# Side-chain edits in a nanobody designed against a DUF2750 domain-containing protein

The target is a DUF2750 domain-containing protein from Bacillales. The site addressed by the binder, a nanobody (VHH), combines an aspartate-rich helical stretch with hydrophobic side chains from that stretch and from nearby strands and loops.

Target sequence: MKLIKQFILKRPAEKRLTYFYAMVVTDEQVWLLRDKNNGDLLLLEDEGEYHFLLPVWPSRSFAEIEAAKIDHNSYEAFNVPLTTFLDDILVDIENDRGIAVIFPNGKDSNIQSRDEIKEMIRNL

Starting nanobody sequence: QGQLVESGGGLVQPGGSLRLSCADAGSTSSLTSMAWYRQAPGKERELVARIGFLGSATYADFVKGRFTISRDNAKSTLYLQMNSLKPEDTAMYYCARKDLFDGDTNTYWGQGTRVTVSA

Structure prediction before any mutation:
């Protein structure tokens, strides 16, 4: 992990959100975390209006950095195609009153609905 | 050949009931979404009901209140309980599975089971 990744991680949530969109449009993939032992998707508690939050990252390395903060070796990064993320995963998440949280760094993040993500990607 | 096998179709009178089953012999540790589709002669295949990887069900507008999708993970089996059947429900019914978390975007289809609703 190099100085460039440290600068990106420390930028405000809005800047990380912009970086996320640029990367997922280019790579057509979204990175998530799952439990190494049982494969369960990592979901975060929300003290606000959502039942839970689905954290996502623009790359494997960023997801792995956050996984290490939670618990050494309990979580692994994995990727899904952008279309699967938008058309299947987020549909299911939002039907169960969850929402995506984009590129969290342990301090702040942006919540984005499926419709907001689709709109932003369409305008790129 | 696919690993999804539908059963439970048949001939039934209007107002009758059927329970379709879909055995998923190729079940894996991956989280999956599953669905029932149908195709009537001369028409496009259309979604009937979907059950997401978190267990939430959604239904096409034409089916709400009459059909219930459910899933038994211990038996790796998807069900569609169809009540109050109408002649327009006549179609081939297909089970579909999508493995959402292993990088494969393909939808896996069964061979279908025929449902005929006629007086």
């Amino acid at each position: 992990m190099k100085l460039i990744k440290q600068f990106i991680l420390k930028r405000p949530a809005e800047k990380r959100l912009t970086y996320f969109y640029a990367m997922v449009v280019t790579d057509e993939q979204v990175w998530l975390l799952r439990d190494k032992n049982n494969g369960d998707l990592l979901l975060l508690e929300d003290e606000g209006e959502y039942h839970f939050l689905l954290p996502v990252w623009p790359s494997r390395s960023f997801a792995e950095i956050e996984a290490a903060k939670i618990d050494h070796n309990s979580y692994e990064a994995f990727n899904v195609p952008l279309t699967t993320f938008l058309d299947d995963i987020l549909v299911d998440i939002e039907n169960d009153r969850g929402i995506a949280v984009i590129f969290p760094n342990g301090k702040d993040s942006n919540i984005q609905s499926r419709d907001e993500i689709k709109e932003m990607i369409r305008n790129l | 050949q696919g690993q999804l096998v539908e059963s439970g179709g048949g001939l039934v009178q209007p107002g009758g009931s059927l329970r379709l089953s879909c055995a998923d012999a190729g079940s894996t540790s991956s989280l999956t979404s599953m669905a029932w589709y149908r195709q009537a002669p001369g028409k496009e295949r259309e979604l009937v009901a979907r059950i997401g990887f978190l267990g939430s069900a959604t239904y096409a507008d034409f089916v709400k209140g009459r059909f219930t999708i459910s899933r038994d993970n211990a038996k790796s089996t998807l069900y569609l309980q169809m009540n109050s059947l109408k002649p327009e429900d006549t179609a081939m019914y297909y089970c579909a599975r999508k493995d959402l978390f292993d990088g494969d975007t393909n939808t896996y289809w069964g061979q279908g089971t025929r449902v005929t609703v006629s007086a």

All structures and changes in binding described here are computed predictions, not measurements. Residues are numbered sequentially along each chain, without an antibody numbering scheme.

In the starting model, binder R50 in CDR2 forms salt bridges with target D88 and D92. Binder F53 rests against target L41, I89, D92 and I93, and its neighbor L54 meets target F52 and I93. From CDR3, K98 pairs with target D88, L100 contacts target I89, and T105 lies against target P81. Each variant is made from and compared with the current lead, initially this starting design.

## S56H

The CDR2 edit S56H ranks worse than the starting design. Binder S56 only grazes target N95 and D96, and the histidine variant cannot be placed on the target with confidence. An imidazole ring may be too bulky beside the helix, although the faint original contacts do not establish a cause. Serine is retained.

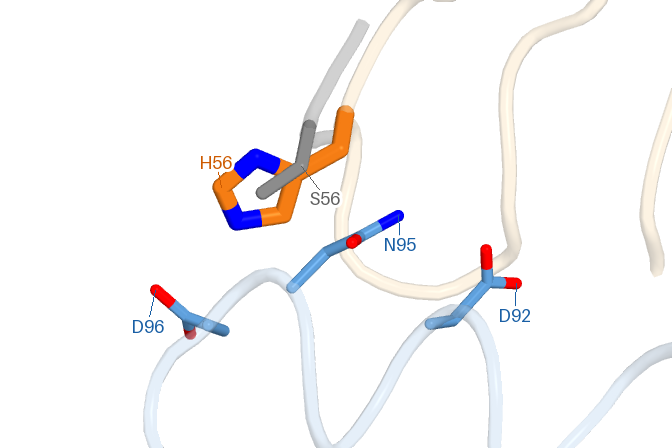
Binder edit S56H beside target D92, N95 and D96, with the old side chain in gray, the new one in orange and target residues in blue. Throughout, dashed lines are the polar contacts of just the one model drawn; only those that persist from model to model count as bonds in the text.

## L31I+F53L

Combining L31I in CDR1 with F53L in CDR2 gives a predicted loss. Binder L31 makes marginal contact with target L41, whereas F53 lies against target L41, I89, D92 and I93 and forms a backbone hydrogen bond to D92. The variant has no reliable modelled pose. Leucine plausibly covers this largely hydrophobic patch less fully than a phenyl ring, but the effects of the two edits cannot be separated. Neither is kept.

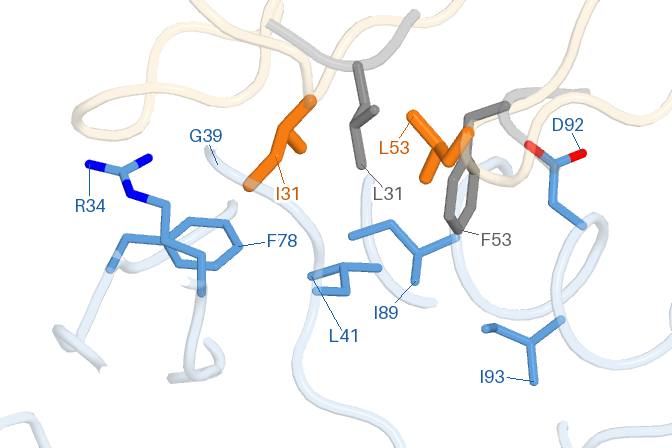
Binder edits F53L and L31I, with target residues including L41, F78, I89, D92 and I93.

## L31I+T105W

The L31I+T105W variant underperforms in silico and is set aside. Before the edits, binder L31 brushes target L41, and T105 in CDR3 sits against target P81. Afterward, the binding arrangement is uncertain. Tryptophan may be too large for the space beside the proline. However, this variant shares L31I with the preceding one, so a poorly tolerated β-branched residue at binder position 31 could contribute to both results.

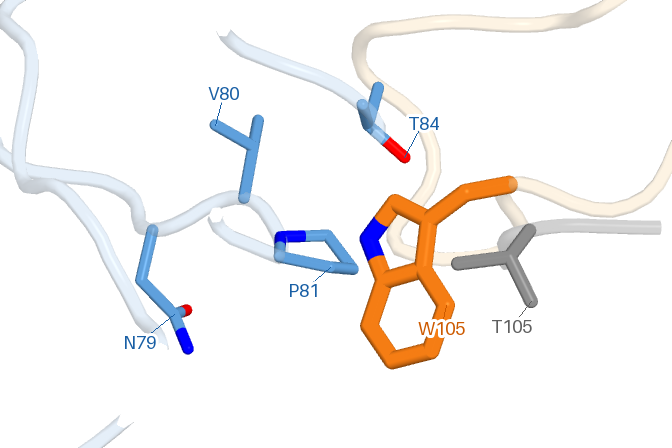
Binder edit T105W near target N79, V80, P81 and T84.

## R50N+L100E

With R50N in CDR2 and L100E in CDR3, the modelled interface deteriorates. In the current lead, binder R50 pairs with target D88 and D92, while binder L100 touches target I89. No dependable pose emerges for the variant, so the explanation is an inference from chemistry. Asparagine removes a positive charge facing the acidic helix, and glutamate puts a negative charge in place of a hydrophobic contact nearby. Either could be costly, and both are dropped.

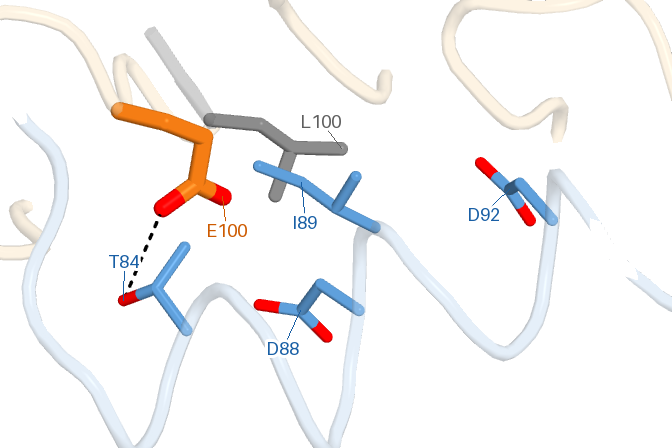
Binder edit L100E with target T84, D88, I89 and D92.

## F53E+T105I

The pair F53E+T105I ranks worse, leaving the starting design as the current lead. The contacts of binder F53 with target L41, I89, D92 and I93, and of binder T105 with target P81, give way to a poorly defined complex. Glutamate seems ill suited to a position among hydrophobic side chains and beside an aspartate. The contribution of isoleucine at binder position 105 remains unresolved.

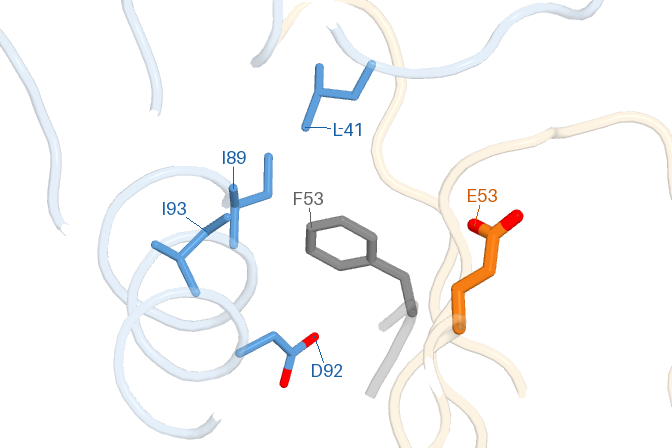
Binder edit F53E, with the variant laid onto the earlier design's pose, beside target L41, I89, D92 and I93.

## L54F

On its own, the CDR2 edit L54F produces a predicted loss and is not adopted. Binder L54 nestles against target F52 and I93, surroundings that might seem to suit an aromatic ring. Yet the phenylalanine variant has no trustworthy placement. One interpretation is that a broad, rigid ring cannot adapt to this surface as an aliphatic chain can.

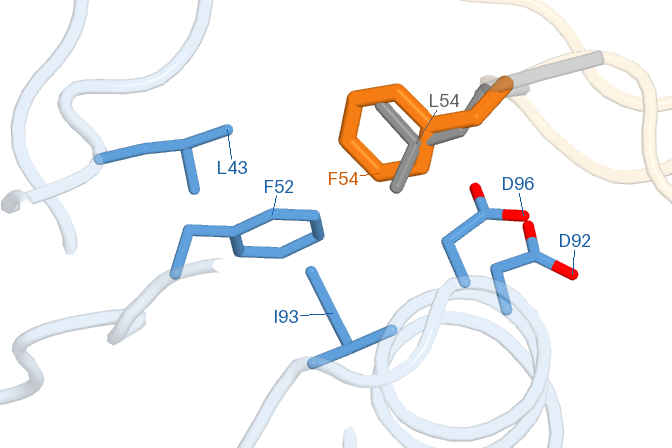
Binder edit L54F among target L43, F52, D92, I93 and D96.

## L54R

At the same position, L54R outperforms the starting design in silico. Arginine preserves leucine's contacts with target F52 and I93, extends to target D92 and D96, and forms a salt bridge with D96. Its flexible methylene chain appears to serve the hydrophobic surface while its guanidinium group reaches the acidic edge, a combination that neither leucine nor phenylalanine offers. This variant becomes the current lead.

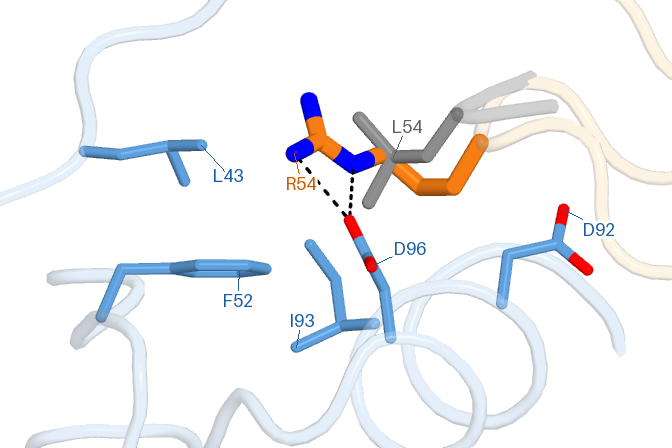
Binder edit L54R among target L43, F52, D92, I93 and D96.

## T105A

The modelled interface improves with T105A in CDR3. In the current lead, binder T105 contacts target P81 and T84, and alanine maintains those contacts. Elsewhere, a salt bridge between binder D102 and target R34 disappears, so the contacts alone do not explain the result. A smaller side chain may let the loop settle more comfortably, which would be consistent with the earlier variants carrying tryptophan or isoleucine here. T105A is carried forward with L54R.

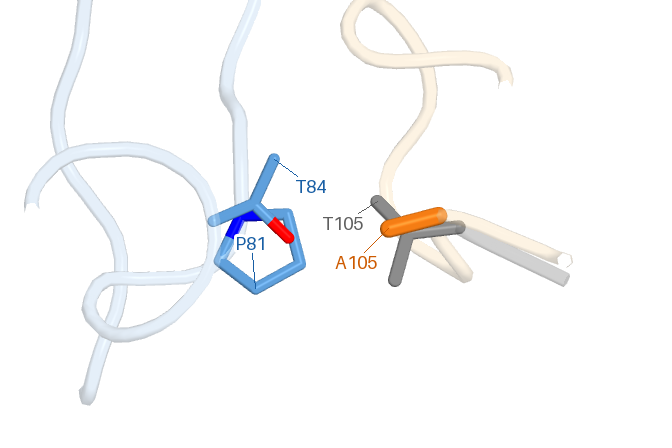
Binder edit T105A beside target P81 and T84.

## S29D+S33V

Two CDR1 edits, S29D+S33V, together yield a predicted gain. Binder S29 has no persistent partner, whereas aspartate forms a salt bridge with target R34. Binder S33 only skims target D88 and D92, whereas valine rests against D88. Both charge pairing and closer packing are plausible contributors, but no variant isolates either edit. The pair joins L54R and T105A in the current lead.

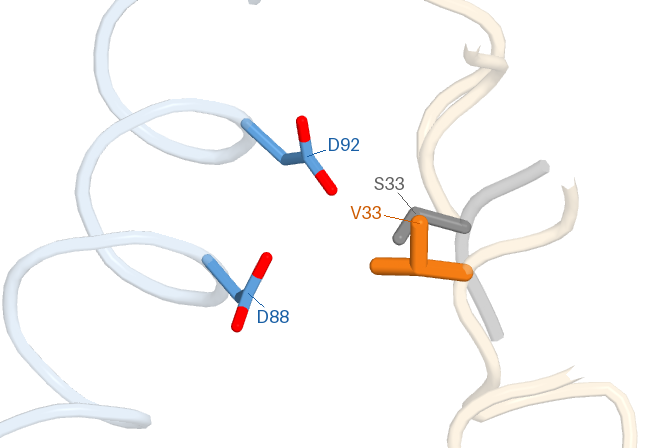
Binder edit S33V with target D88 and D92.

## F101I

The CDR3 variant F101I ranks worse than the current lead. Phenylalanine and isoleucine both contact target R34 and F78. Elsewhere, binder S30 gains a hydrogen bond to target D40, while binder A105 loses contact with target T84. A flat aromatic ring probably fits against arginine and phenylalanine better than a compact, branched side chain does, although the change at A105 may also matter. F101 stays.

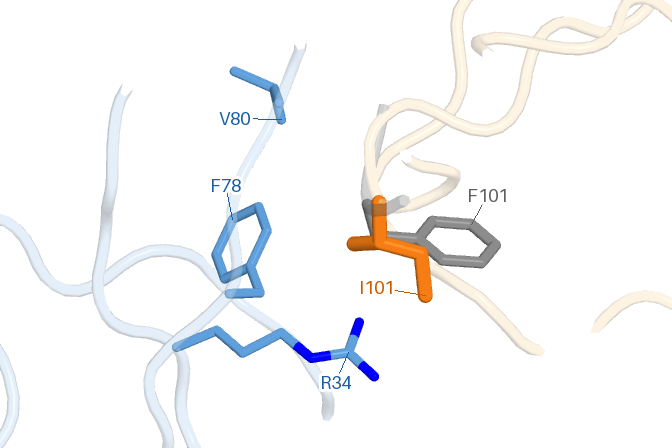
Binder edit F101I near target R34, F78 and V80.

## L31M+G52S

Introducing L31M in CDR1 and G52S in CDR2 causes a large predicted loss. In the current lead, binder L31 lies against target L41 and F78, and binder G52 lightly touches target D92. The variant cannot be positioned reliably. Glycine may permit a close approach to the helix, or a backbone conformation that presents binder F53 and R54 to the target. Methionine could also disturb the packing provided by leucine. Neither edit is carried forward.

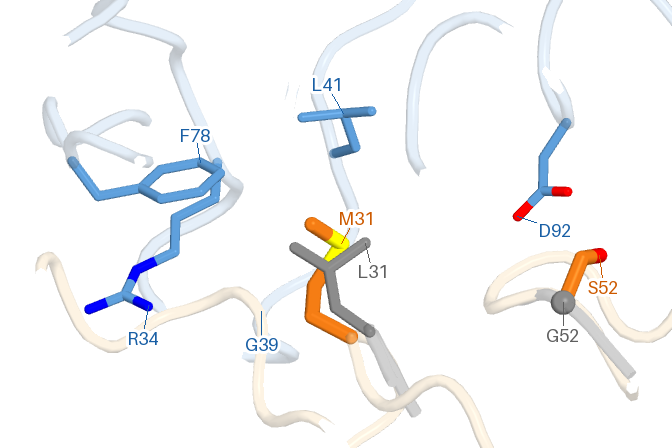
Binder edits L31M and G52S with target R34, G39, L41, F78 and D92.

## R50K

Substituting lysine in CDR2, R50K, underperforms in silico. Binder R50 forms salt bridges with target D88 and D92, but lysine keeps only the link to D88. Binder R54 and S56 gain backbone hydrogen bonds to target D92, and S56 also settles against it, apparently without making up the difference. Positive charge alone therefore seems insufficient: the broad guanidinium group is likely better at spanning these aspartates. The current lead keeps R50.

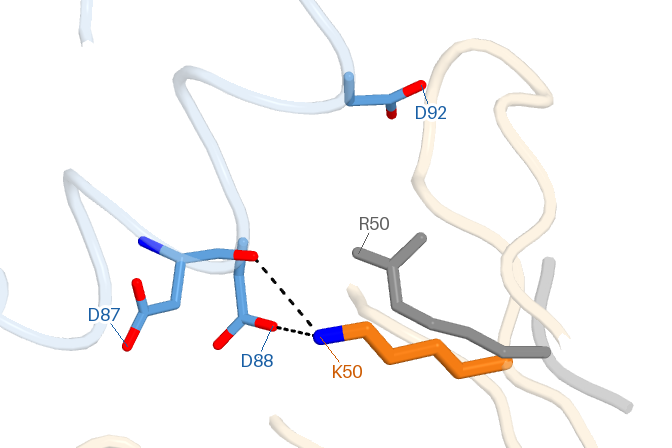
Binder edit R50K beside target D87, D88 and D92.

## G52H+G103W

The G52H+G103W variant ranks far worse and is discarded. Binder G52 in CDR2 sits at the margin of target D92. Binder G103 in CDR3 makes a backbone hydrogen bond to target Q29 and a main-chain to main-chain hydrogen bond with target N79. With both glycines replaced, no convincing pose remains. Bulky rings could obstruct these close approaches or distort either loop. Both variants that replace binder G52 show large predicted losses, but each includes a second edit, so its role is suggested rather than demonstrated.

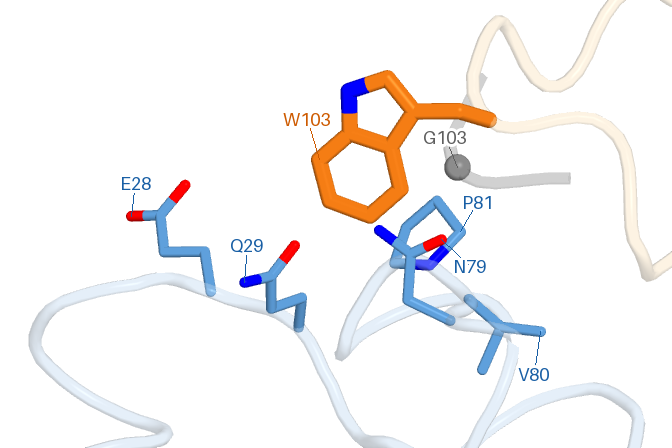
Binder edit G103W with target E28, Q29, N79, V80 and P81.

## D102V

A predicted loss follows the CDR3 edit D102V. Binder D102 makes only glancing contact with target N79, V80 and P81. Valine just reaches N79, while binder S30 gains a hydrogen bond to target D40. These small changes offer no clear explanation. Aspartate may support the loop's shape or suit a solvent-exposed position better than valine, and it is retained.

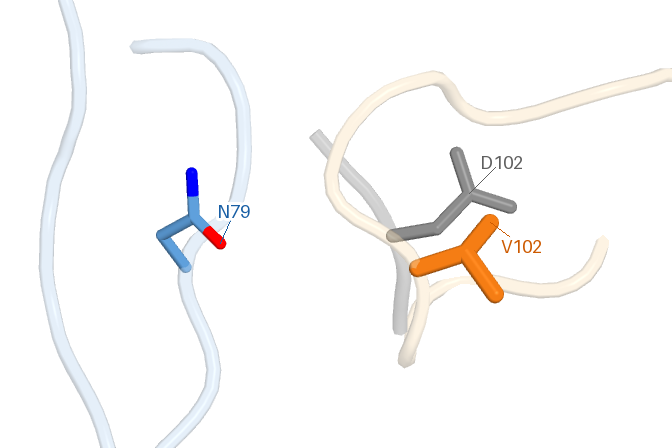
Binder edit D102V beside target N79.

## R54L

When R54L restores the starting residue in CDR2, the modelled interface deteriorates. In the current lead, binder R54 contacts target F52, D92 and D96, with a salt bridge to D96. Leucine contacts target F52 and I93 but gives up the interactions with the aspartates. The preference for arginine thus holds in a second sequence background, supporting the inference that reaching the acidic edge matters. R54 is kept.

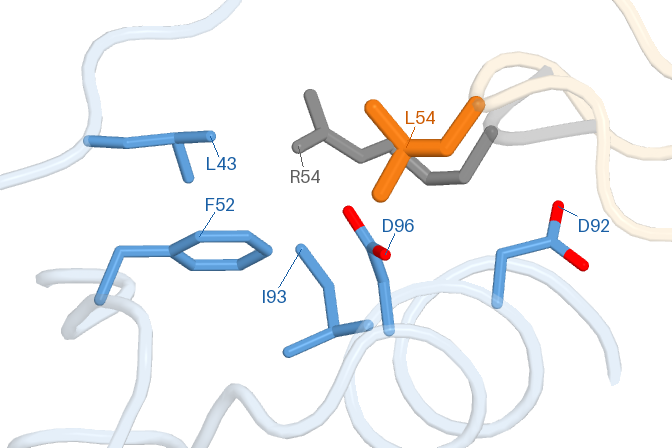
Binder edit R54L among target L43, F52, D92, I93 and D96.

## The resulting design

The best design overall carries S29D+S33V+L54R+T105A. It ranks far better than the starting nanobody, and its interface is predicted with moderate confidence.

Final nanobody sequence: QGQLVESGGGLVQPGGSLRLSCADAGSTDSLTVMAWYRQAPGKERELVARIGFRGSATYADFVKGRFTISRDNAKSTLYLQMNSLKPEDTAMYYCARKDLFDGDANTYWGQGTRVTVSA

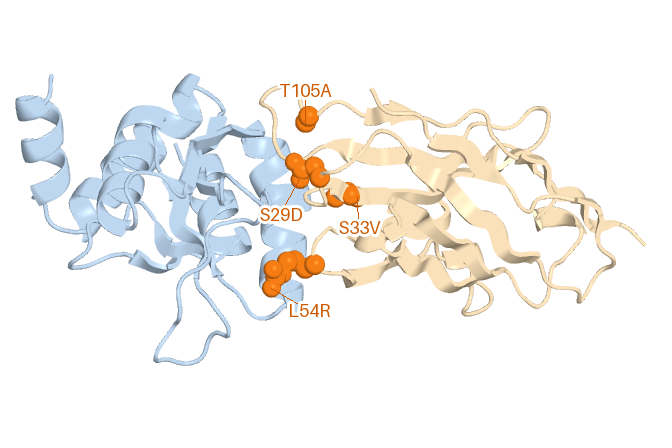
The whole final complex, with the target in pale blue, the binder in pale orange and side chains that differ from the start as orange spheres.

## What the predictions favor against this target

The predictions favor positive charge along the target's acidic helical stretch. Binder R50 engages target D88 and D92, binder K98 pairs with target D88, and binder R54 reaches target D96. Single edits support arginine over lysine at position 50, and over leucine or phenylalanine at position 54. In CDR1, an aspartate at position 29 facing target R34 and a valine at position 33 against target D88 are favored as a pair.

Hydrophobic contacts accompany these charges. Binder F53 covers target L41, I89 and I93, with binder L31 against target L41 and F78 and binder L100 against target I89, although these positions are varied only in combinations. At binder position 101, facing target R34 and F78, direct comparison favors phenylalanine over isoleucine.

Elsewhere on the binder, the models prefer compact residues: alanine at 105, serine at 56, which hydrogen-bonds to target N95 in the final complex, and aspartate at 102. With less certainty, because the evidence comes from paired edits, they argue against replacing binder G52 or G103, and against placing glutamate at binder positions 53 or 100, where it would face hydrophobic side chains bordered by the target's aspartates.